An aspartate stands out at this site on the ENTH domain of human phosphatidylinositol-binding clathrin assembly protein, placing a negative charge beside a helical surface rich in aromatic side chains. The binder is an antibody Fv.

Target sequence: QHSVTGSAVSKTVCKATTHEIMGPKKKHLDYLIQCTNEMNVNIPQLADSLFERTTNSSWVVVFKSLITTHHLMVYGNERFIQYLASRNTLFNLSNFLDKSGLQGYDMSTFIRRYSRYLNEKAVSYRQVAFDF

Starting sequence: VH: QITLKESGPTLVKPTQTLTLTCTVSGFSLTSYYVNWIRQPPGKALEWLGVINSSGRTNYNAAFMSRLTITKDNSKNQVVLTMNNMDPVDTATYYCARLLMEPPSIYLDYWGQGTLVTVSS VL: DIQMTQSPSSLSASVGDRVTITCKASQDYYMFLAWYQQKPGKAPKLLIYDTSKRYTGVPDRFSGSGYGTDFTFTISSLQPEDIATYFCQQLTPLLSTFGQGTKLEIK

Folding the sequences together gives this model.
């Protein structure tokens, strides 16, 4: 319901996280990386767009949103992971389950573990970022 | 230490049923998936199927009509059963452990393999 | 079914040469891609996982890259002990497909 807000960032997030069983297209990932490097791009809004996609019932959409988030944590501007680390909770997917299709159950198990991995990655960044 | 070892007959006659056992050590079958793979002499690896930690299976479509994978978690055993063997099924059969640790999935440990010859 | 097409099927090169092997998937599941080395009479040995990450103990001369459906495996400076057959593999938790293999020989 927010897909046509006029925000190119939010639109690109939706395009990277479609129901198609295929990886996020490189062009969408590259665009989002560039967005994290732009001084005037709203990082919280970008992150919220990704979090919103993880509320989808489809394992495909959720998995691609985790992949996209992880990609930006690694290759995006440090402002992106700094924002994620500032939150108390990144993902709340410990009970995620989509049994649909051949792969749904096993991919749901992977998604639950992957979301935990990403939460822990953000916590590790926050701990290292403290001035020692 | 993590090991997998395939055991069973080395010679099978055409039309007979092959049963191979993969005995695992150093990890729990309730936490890891096990794959079966075969390799005809001089040829490519062929994936046969997988059994997940809860006992669900998926098979290569080319073999699914004659292939069953089961396990016994308490005995640390994964069992491959293949019906109606034919000389073209002559191959080395491997079991391998799937590591599923985000962001990664791969086959980290393989058994040494067992050669099964199908002939009269 | 996902098919993995590997090329070349065989390759002959000299010690010190850069060797490149390619693998093409019939469709992009955005799943995981691995490369294995197999010596005669032995089980395959994992070299590269997640397209580009070296498994523990694998020398730096082995590398991988790719995205989508097109993947590349490289040996930067061929060594005598690298004589083997190399396989790519695409996998998910419940699916796997191997390439046909590339037999590598030293001139």
């Amino acid at each position: 319901q927010h897909s046509v807000t006029g925000s190119a960032v939010s639109k690109t997030v939706c395009k990277a996280t479609t129901h198609e069983i295929m990886g996020p297209k490189k062009k969408h990932l590259d665009y989002l990386i560039q967005c994290t490097n732009e001084m005037n791009v709203n990082i919280p809004q970008l992150a919220d767009s990704l979090f919103e996609r993880t509320t989808n019932s489809s394992w495909v959409v959720v998995f691609k949103s985790l992949i996209t988030t992880h990609h930006l944590m690694v290759y995006g501007n440090e402002r992106f992971i700094q924002y994620l680390a500032s939150r108390n909770t990144l993902f709340n997917l410990s009970n995620f389950l989509d049994k649909s299709g051949l792969q749904g159950y096993d991919m749901s198990t992977f998604i639950r573990r992957y979301s935990r991995y990403l939460n822990e990655k953000a916590v590790s960044y926050r701990q290292v970022a403290f001035d020692f | 230490q993590i090991t997998l070892k395939e055991s069973g007959p080395t010679l099978v006659k055409p039309t007979q049923t092959l049963t191979l056992t993969c005995t695992v050590s150093g990890f729990s079958l309730t936490s890891y998936y096990v794959n079966w793979i075969r390799q005809p002499p001089g040829k490519a690896l062929e994936w046969l199927g997988v059994i997940n930690s809860s006992g669900r299976t998926n098979y290569n479509a080319a073999f699914m009509s004659r292939l069953t994978i089961t396990k016994d978690n308490s005995k640390n055993q994964v069992v491959l059963t293949m019906n109606n063997m034919d000389p073209v099924d002559t191959a080395t059969y491997y079991c391998a452990r799937l590591l599923m640790e985000p962001p990664s999935i791969y086959l980290d440990y393989w058994g040494q393999g067992t050669l099964v010859t199908v002939s009269s | 079914d996902i098919q993995m097409t590997q090329s070349p099927s065989s390759l002959s090169a000299s010690v010190g040469d850069r060797v490149t092997i390619t693998c093409k998937a019939s469709q992009d599941y955005y799943m995981f891609l691995a490369w294995y080395q197999q010596k005669p009479g032995k089980a395959p040995k994992l070299l590269i996982y997640d397209t580009s990450k070296r498994y523990t103990g694998v020398p730096d001369r082995f590398s991988g890259s790719g995205y989508g459906t097109d993947f590349t495996f490289t040996i930067s400076s061929l060594q005598p002990e690298d004589i083997a057959t190399y396989f790519c593999q695409q996998l998910t938790p419940l699916l796997s497909t191997f390439g046909q293999g590339t037999k590598l020989e030293i001139k």

Numbering is sequential along each chain shown. Initially, heavy-chain loops CDR-H1 and CDR-H2 meet that aspartate, target Asp106, while CDR-H3 lies against target Phe110, Tyr114 and Tyr117. The light chain reaches the target loop around Ile21.

Nothing is measured in a laboratory: structures are predicted, and each effect is judged by a computed score. Each variant is compared with the parent sequence, meaning the best design up to that point.

## Variant 1: CDR-H2 and CDR-L3

Heavy-chain p.Ser54Gly + light-chain p.Leu94Phe is inferior by the score and is discarded. The phenylalanine trades leucine's contact with target Asp106 for packing against Ile21, Trp59 and Gln103. The glycine only grazes target Asp106, where serine has no steady contact. Neither change can be blamed alone.

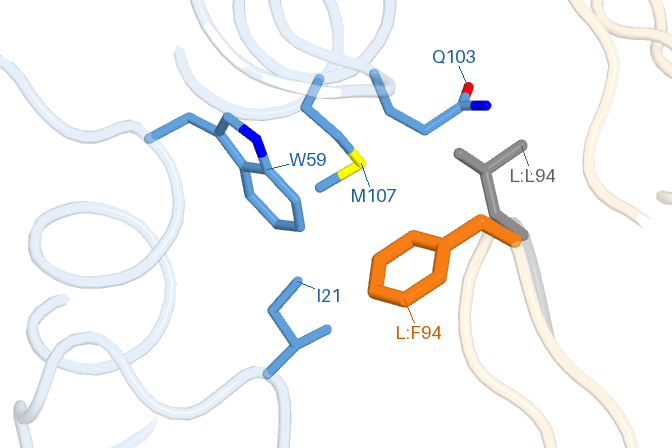
Light-chain p.Leu94Phe near target Ile21, Trp59 and Gln103, with the old binder overlaid on the new pose (old side chain gray, new orange, target blue). Throughout, dashed lines are the polar contacts of just the one model drawn; the description keeps to bonds found in a majority of the models.

## Variant 2: CDR-L3

Light-chain p.Leu94Arg leaves the score about level and is not kept. Leucine's contact with target Asp106 gives way to packing against Leu102 and Gln103 and a hydrogen bond to the Leu102 backbone. The pose shifts, with no evident net gain.

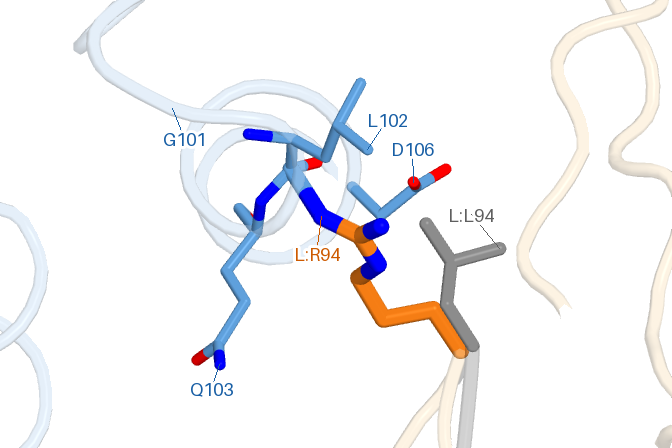
Light-chain p.Leu94Arg beside target Leu102, Gln103 and Asp106.

## Variant 3: CDR-H3

Heavy-chain p.Pro102Gly is predicted to destabilize the complex. Proline rests against target Phe110, Arg113 and Tyr114, whereas glycine only skims this aromatic patch, and the pose moves. Removing the ring probably costs both packing and loop rigidity, and proline stays.

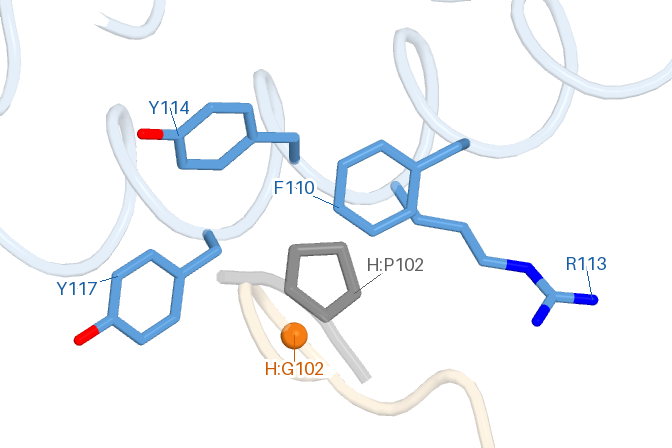
Heavy-chain p.Pro102Gly with target Phe110, Arg113, Tyr114 and Tyr117.

## Variant 4: CDR-H3

Heavy-chain p.Pro102Phe is far inferior by the score and is dropped. The binder cannot be placed reliably, so what replaces proline's contacts is unknown. A bulky aromatic ring may not fit where the compact proline meets target Phe110, Arg113 and Tyr114.

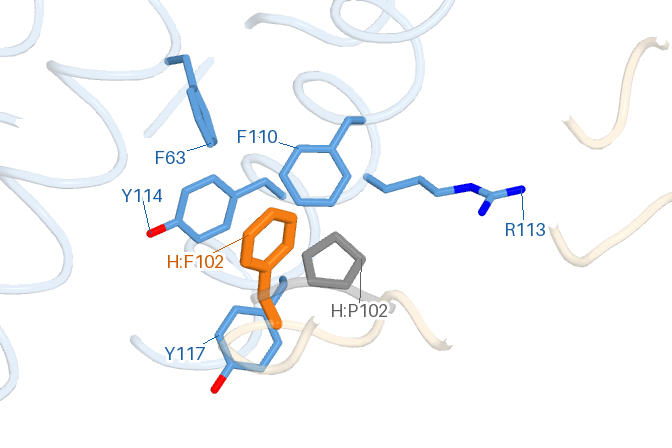
Heavy-chain p.Pro102Phe with target Phe63, Phe110, Arg113, Tyr114 and Tyr117.

## Variant 5: CDR-L3

Light-chain p.Thr92Ser is expected to help slightly, and it enters the parent sequence. Threonine packs against target Gln103 and hydrogen-bonds to it, while serine, one methyl group smaller, makes no steady contact. The contacts do not explain this small gain.

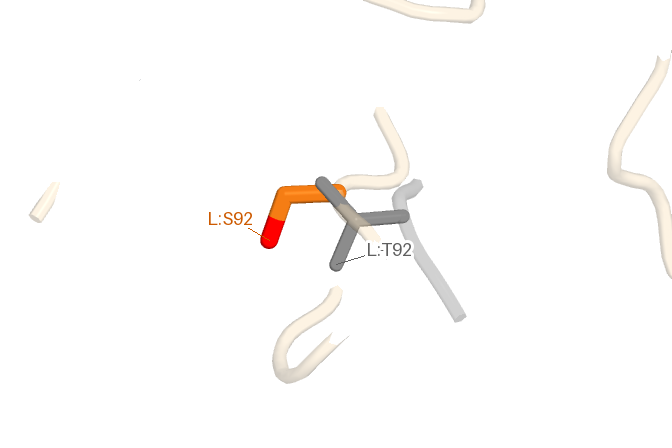
Light-chain p.Thr92Ser, with the old binder overlaid on the new pose and no target residue close enough to draw.

## Variant 6: CDR-H2

Heavy-chain p.Asn52Ser + p.Arg56Gly is superior by the score and becomes the parent sequence. Serine preserves asparagine's hydrogen bond to target Asp106. The arginine by now only brushes target Leu102, so glycine sacrifices little.

Target Asp106 gains a hydrogen bond from the heavy-chain Ser54 backbone and loses one from heavy-chain Tyr33. Smaller residues may let the loop settle around the carboxylate, although the two contributions cannot be separated.

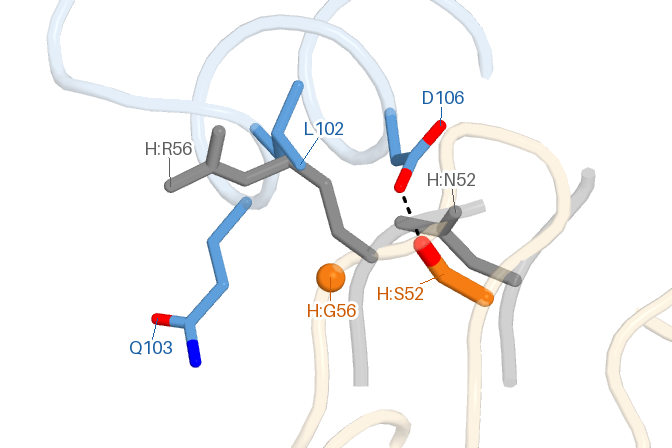
Heavy-chain p.Asn52Ser + p.Arg56Gly near target Leu102, Gln103 and Asp106.

## Variant 7: CDR-H3

With heavy-chain p.Glu101Met, predicted stability is essentially unchanged, and the parent sequence stands. Glutamate forms a salt bridge with target Arg113, whereas methionine makes only glancing contact with target Phe110. The charge pair appears dispensable, or new packing elsewhere offsets its loss.

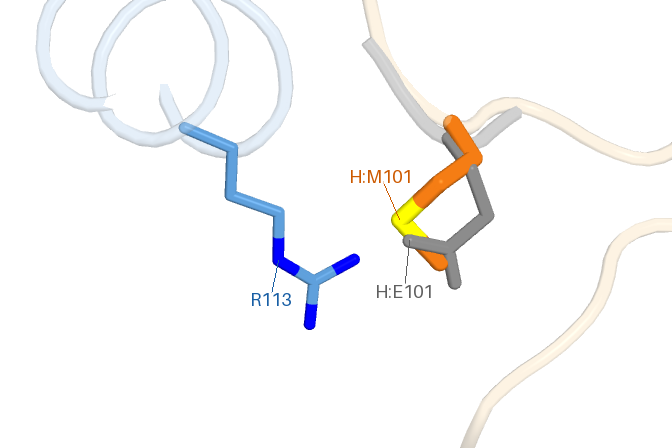
Heavy-chain p.Glu101Met beside target Arg113.

## Variant 8: CDR-H2

Heavy-chain p.Ser52Leu is predicted to stabilize the complex and is carried forward. Leucine gives up serine's hydrogen bond to target Asp106 and instead packs against both Gln103 and Asp106.

Its neighbours take up the polar work. Heavy-chain Tyr33 and the Ser53 backbone gain hydrogen bonds to target Asp106, and heavy-chain Ser54 gains one to the backbone of target Leu102. The nonpolar side chain plausibly seats the loop so that these bonds can form.

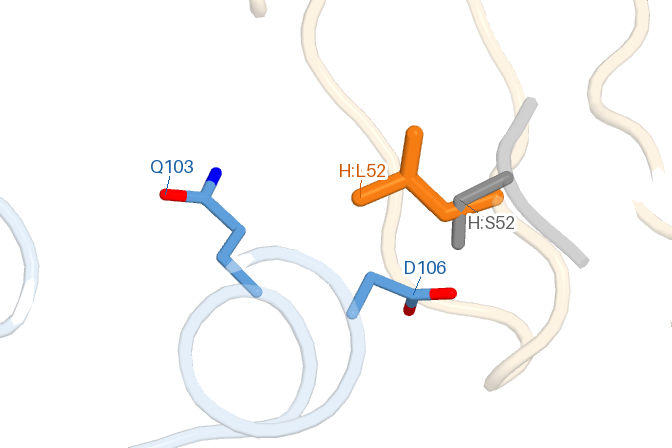
Heavy-chain p.Ser52Leu with target Gln103 and Asp106.

## Variant 9: CDR-H2 and CDR-H3

Together, heavy-chain p.Asn58Tyr + p.Met100Trp are expected to hurt, and neither is retained. Tyrosine packs against target Gln103, which asparagine hardly reaches. Tryptophan keeps methionine's contacts with target Met107 and Phe110 and adds Phe63. However, heavy-chain Ile105 loses target Phe110 and light-chain Pro93 loses target Met107, suggesting that the added bulk displaces neighbours.

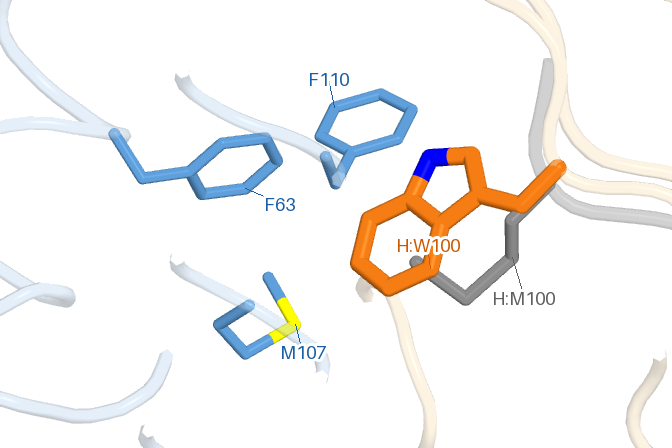
Heavy-chain p.Met100Trp among target Phe63, Met107 and Phe110.

## Variant 10: CDR-H2 and CDR-H3

Heavy-chain p.Ser54Arg + p.Pro102Leu is predicted to destabilize the complex severely and is rejected. Arginine packs against target Tyr105 and Asp106 and keeps the backbone bond to Asp106, but serine's side-chain hydrogen bonds to target Leu102 and Asp106 disappear. Heavy-chain Tyr33 also leaves the aspartate.

The new leucine retains proline's partners and adds target Tyr117. The cost could lie in the disrupted polar network, a less constrained CDR-H3, or both.

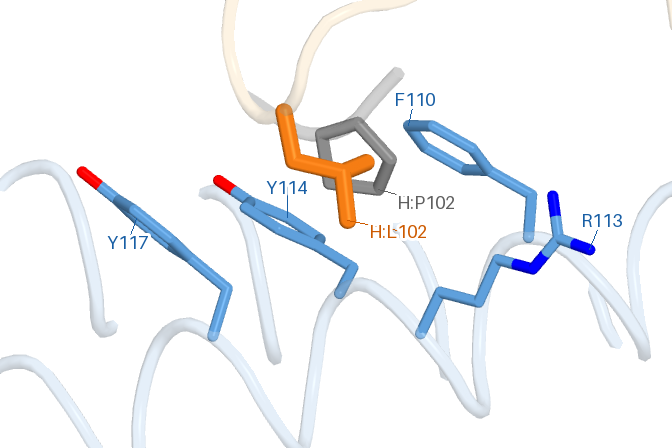
Heavy-chain p.Pro102Leu with target Phe110, Arg113, Tyr114 and Tyr117.

## Variant 11: CDR-H2

By the score, heavy-chain p.Leu52Asp is inferior, so leucine remains. The aspartate still touches target Gln103 and Asp106, but brings a negative charge close to the latter. Hydrogen bonds from heavy-chain Tyr33 to target Asp106 and from heavy-chain Ser54 to target Leu102 are lost, consistent with repulsion unsettling the region.

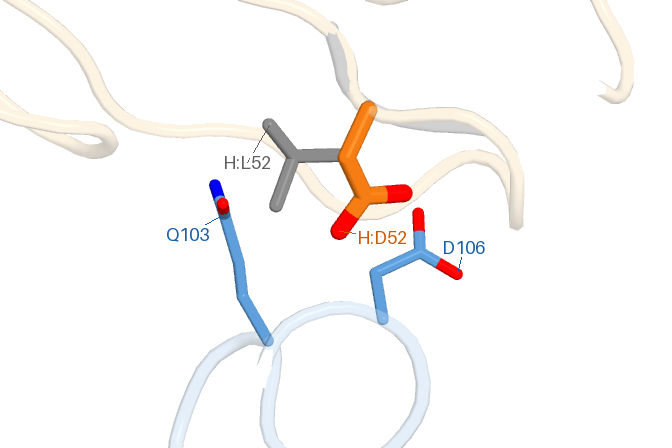
Heavy-chain p.Leu52Asp beside target Gln103 and Asp106.

## Variant 12: CDR-H3

Heavy-chain p.Ile105Leu is expected to make little difference and is not adopted. Isoleucine lies against target Phe110, while its isomer makes only light contact. This position seems to tolerate a differently branched hydrophobic side chain.

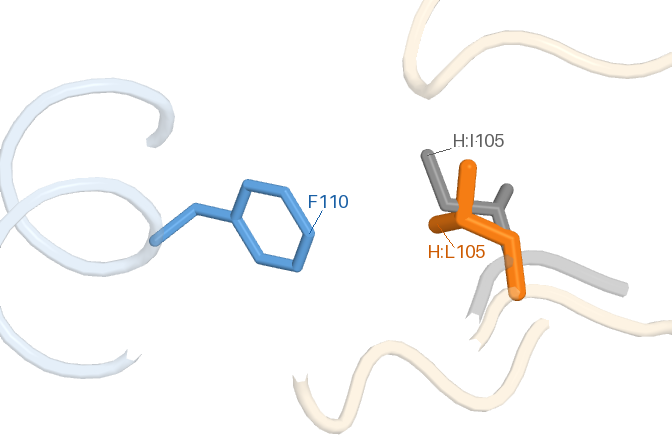
Heavy-chain p.Ile105Leu next to target Phe110.

## Variant 13: CDR-H3

Heavy-chain p.Pro103Asn is expected to hurt and is set aside. Proline contacts target His70 and Tyr117, but asparagine keeps only Tyr117. Heavy-chain Pro102 and Ile105 also lose their packing against target Phe110, which suggests that this proline shapes the loop for its neighbours.

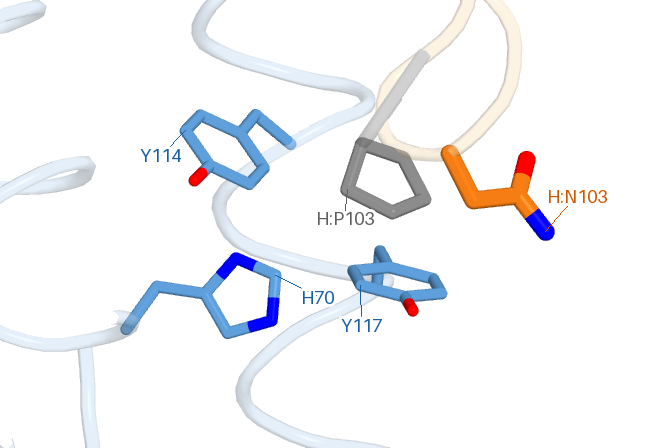
Heavy-chain p.Pro103Asn with target His70, Tyr114 and Tyr117.

## Variant 14: CDR-L3

Light-chain p.Pro93Met is roughly neutral by the score, leaving the parent sequence in place. Proline touches target Phe63 and Met107. The longer methionine reaches target Ile21, Met22, Trp59, Val60, Phe63 and Lys64, while light-chain Leu94 loses target Trp59. Broader contact alone does not ensure a better prediction.

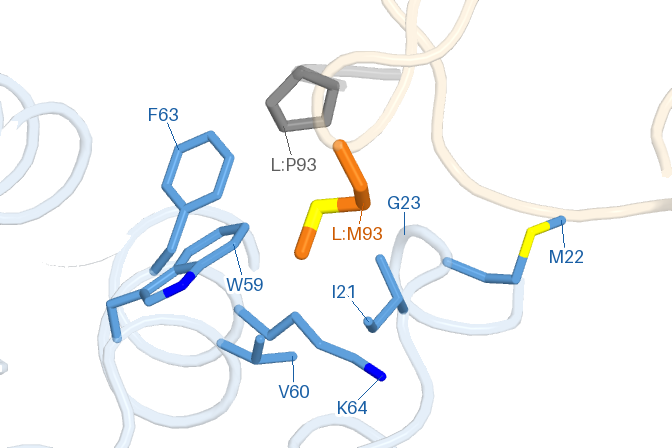
Light-chain p.Pro93Met among target Ile21, Met22, Trp59, Val60, Phe63 and Lys64.

## Variant 15: CDR-H2 and CDR-H3

Heavy-chain p.Ser53Asn + p.Pro102Met is inferior by the score and is discarded. Asparagine preserves serine's backbone hydrogen bond to target Asp106. Methionine abandons proline's contacts with target Phe110, Arg113 and Tyr114 for Tyr117 alone. The lost packing is a plausible cause, although neither change is tested separately.

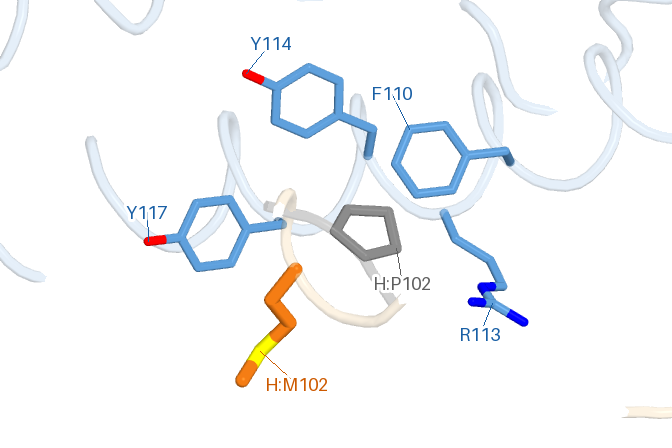
Heavy-chain p.Pro102Met with target Phe110, Arg113, Tyr114 and Tyr117.

## Variant 16: CDR-H3

For heavy-chain p.Ser104Val, no appreciable effect is predicted, and serine stays. Both side chains only graze target Phe110, so the more hydrophobic valine probably finds little surface to bury.

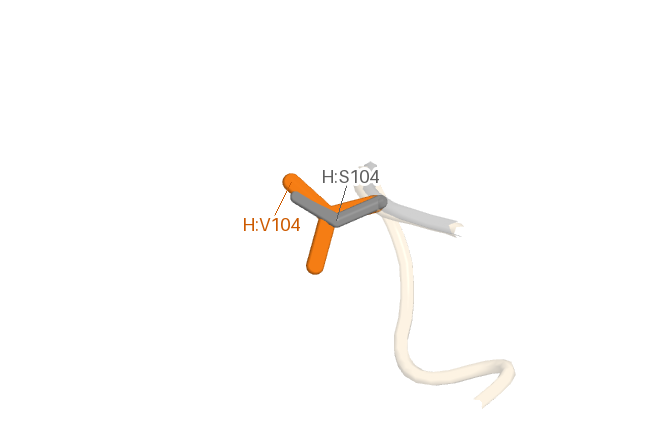
Heavy-chain p.Ser104Val, with no target residue near enough to show.

## Variant 17: CDR-H2 and CDR-L1

Heavy-chain p.Leu52Ser + light-chain p.Phe32Tyr is predicted to destabilize the complex and is not kept. Serine regains its hydrogen bond to target Asp106, but leucine's packing and the neighbouring hydrogen bonds gained in variant 8 vanish. Tyrosine, like phenylalanine, only skims the target near Phe63. The result fits the earlier preference for leucine, though the light-chain change may contribute.

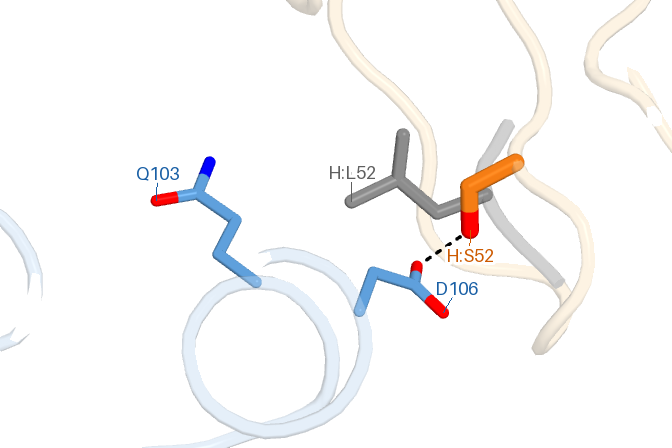
Heavy-chain p.Leu52Ser beside target Gln103 and Asp106.

## Variant 18: CDR-L1

Light-chain p.Tyr30Trp is on a par with the parent sequence by the score and is not adopted. Tryptophan keeps the backbone-to-backbone hydrogen bond with target Pro24 and the packing against Leu29 and Ile67, but no longer packs against Gly23, Pro24 or His71. Either aromatic ring appears adequate.

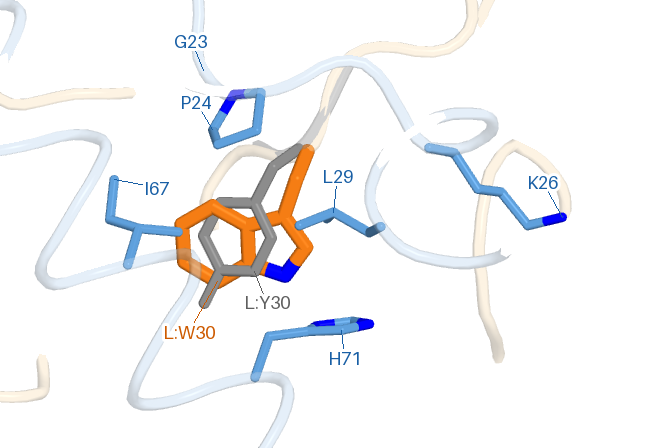
Light-chain p.Tyr30Trp with target Gly23, Pro24, Leu29, Ile67 and His71.

## Variant 19: CDR-H1 and CDR-H2

Heavy-chain p.Tyr33Gly + p.Ser53Thr is expected neither to help nor to hurt, so the parent sequence stands. Glycine removes tyrosine's packing and hydrogen bond with target Asp106. Threonine keeps serine's backbone bond to that aspartate and adds one through its hydroxyl, and the heavy-chain Gly56 backbone supplies another. These new bonds may compensate for the missing tyrosine.

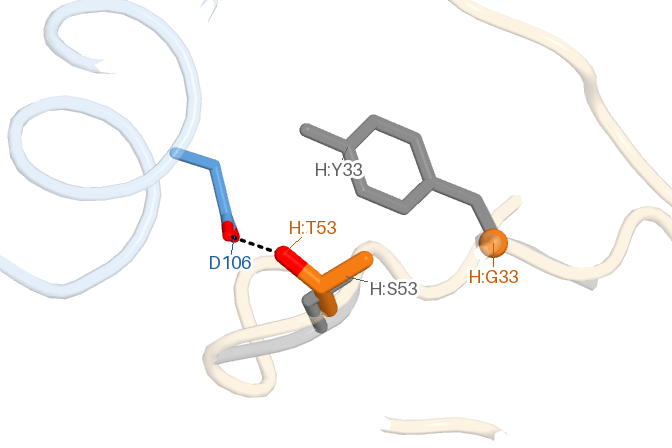
Heavy-chain p.Tyr33Gly + p.Ser53Thr around target Asp106.

## Final design

The best design is variant 8, which is far superior to the start by the score and has a confidently predicted interface. Relative to the start, it carries heavy-chain p.Asn52Leu + p.Arg56Gly and light-chain p.Thr92Ser.

Final sequence: VH: QITLKESGPTLVKPTQTLTLTCTVSGFSLTSYYVNWIRQPPGKALEWLGVILSSGGTNYNAAFMSRLTITKDNSKNQVVLTMNNMDPVDTATYYCARLLMEPPSIYLDYWGQGTLVTVSS VL: DIQMTQSPSSLSASVGDRVTITCKASQDYYMFLAWYQQKPGKAPKLLIYDTSKRYTGVPDRFSGSGYGTDFTFTISSLQPEDIATYFCQQLSPLLSTFGQGTKLEIK

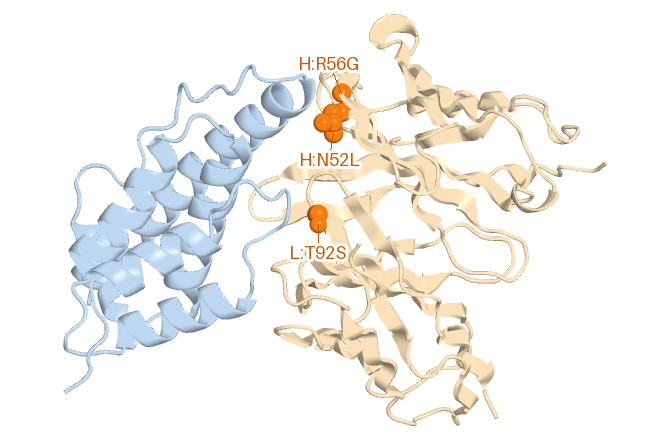
The whole final complex, with the target pale blue, the binder pale orange and side chains that differ from the start as orange spheres.

## What the target favors

Around target Asp106, the predictions favor hydrogen bonds from backbone amides and hydroxyl groups, supplied here by heavy-chain Tyr33, Ser53 and Ser54. The tyrosine appears replaceable when other donors step in. Heavy-chain position 52 does best with nonpolar leucine, in a loop that also carries Gly56, while a negative charge at 52 is disfavored.

On the patch formed by target His70, Phe110, Arg113, Tyr114 and Tyr117, the predictions favor compact, rigid prolines at heavy-chain positions 102 and 103, flanked by hydrophobic Met100 and Ile105. Every variant that replaces either proline is inferior by the score.

The light chain covers the target loop from Glu20 to Lys25 and the nearby helices, using its Asp28, Tyr29, Tyr30, Pro93, Leu94 and framework Tyr67. It appears more tolerant, accepting either tyrosine or tryptophan at position 30, with a slight preference for serine over threonine at 92. Overall, the predictions argue against replacing the heavy-chain prolines, placing like charge beside target Asp106, or enlarging side chains merely to add contacts.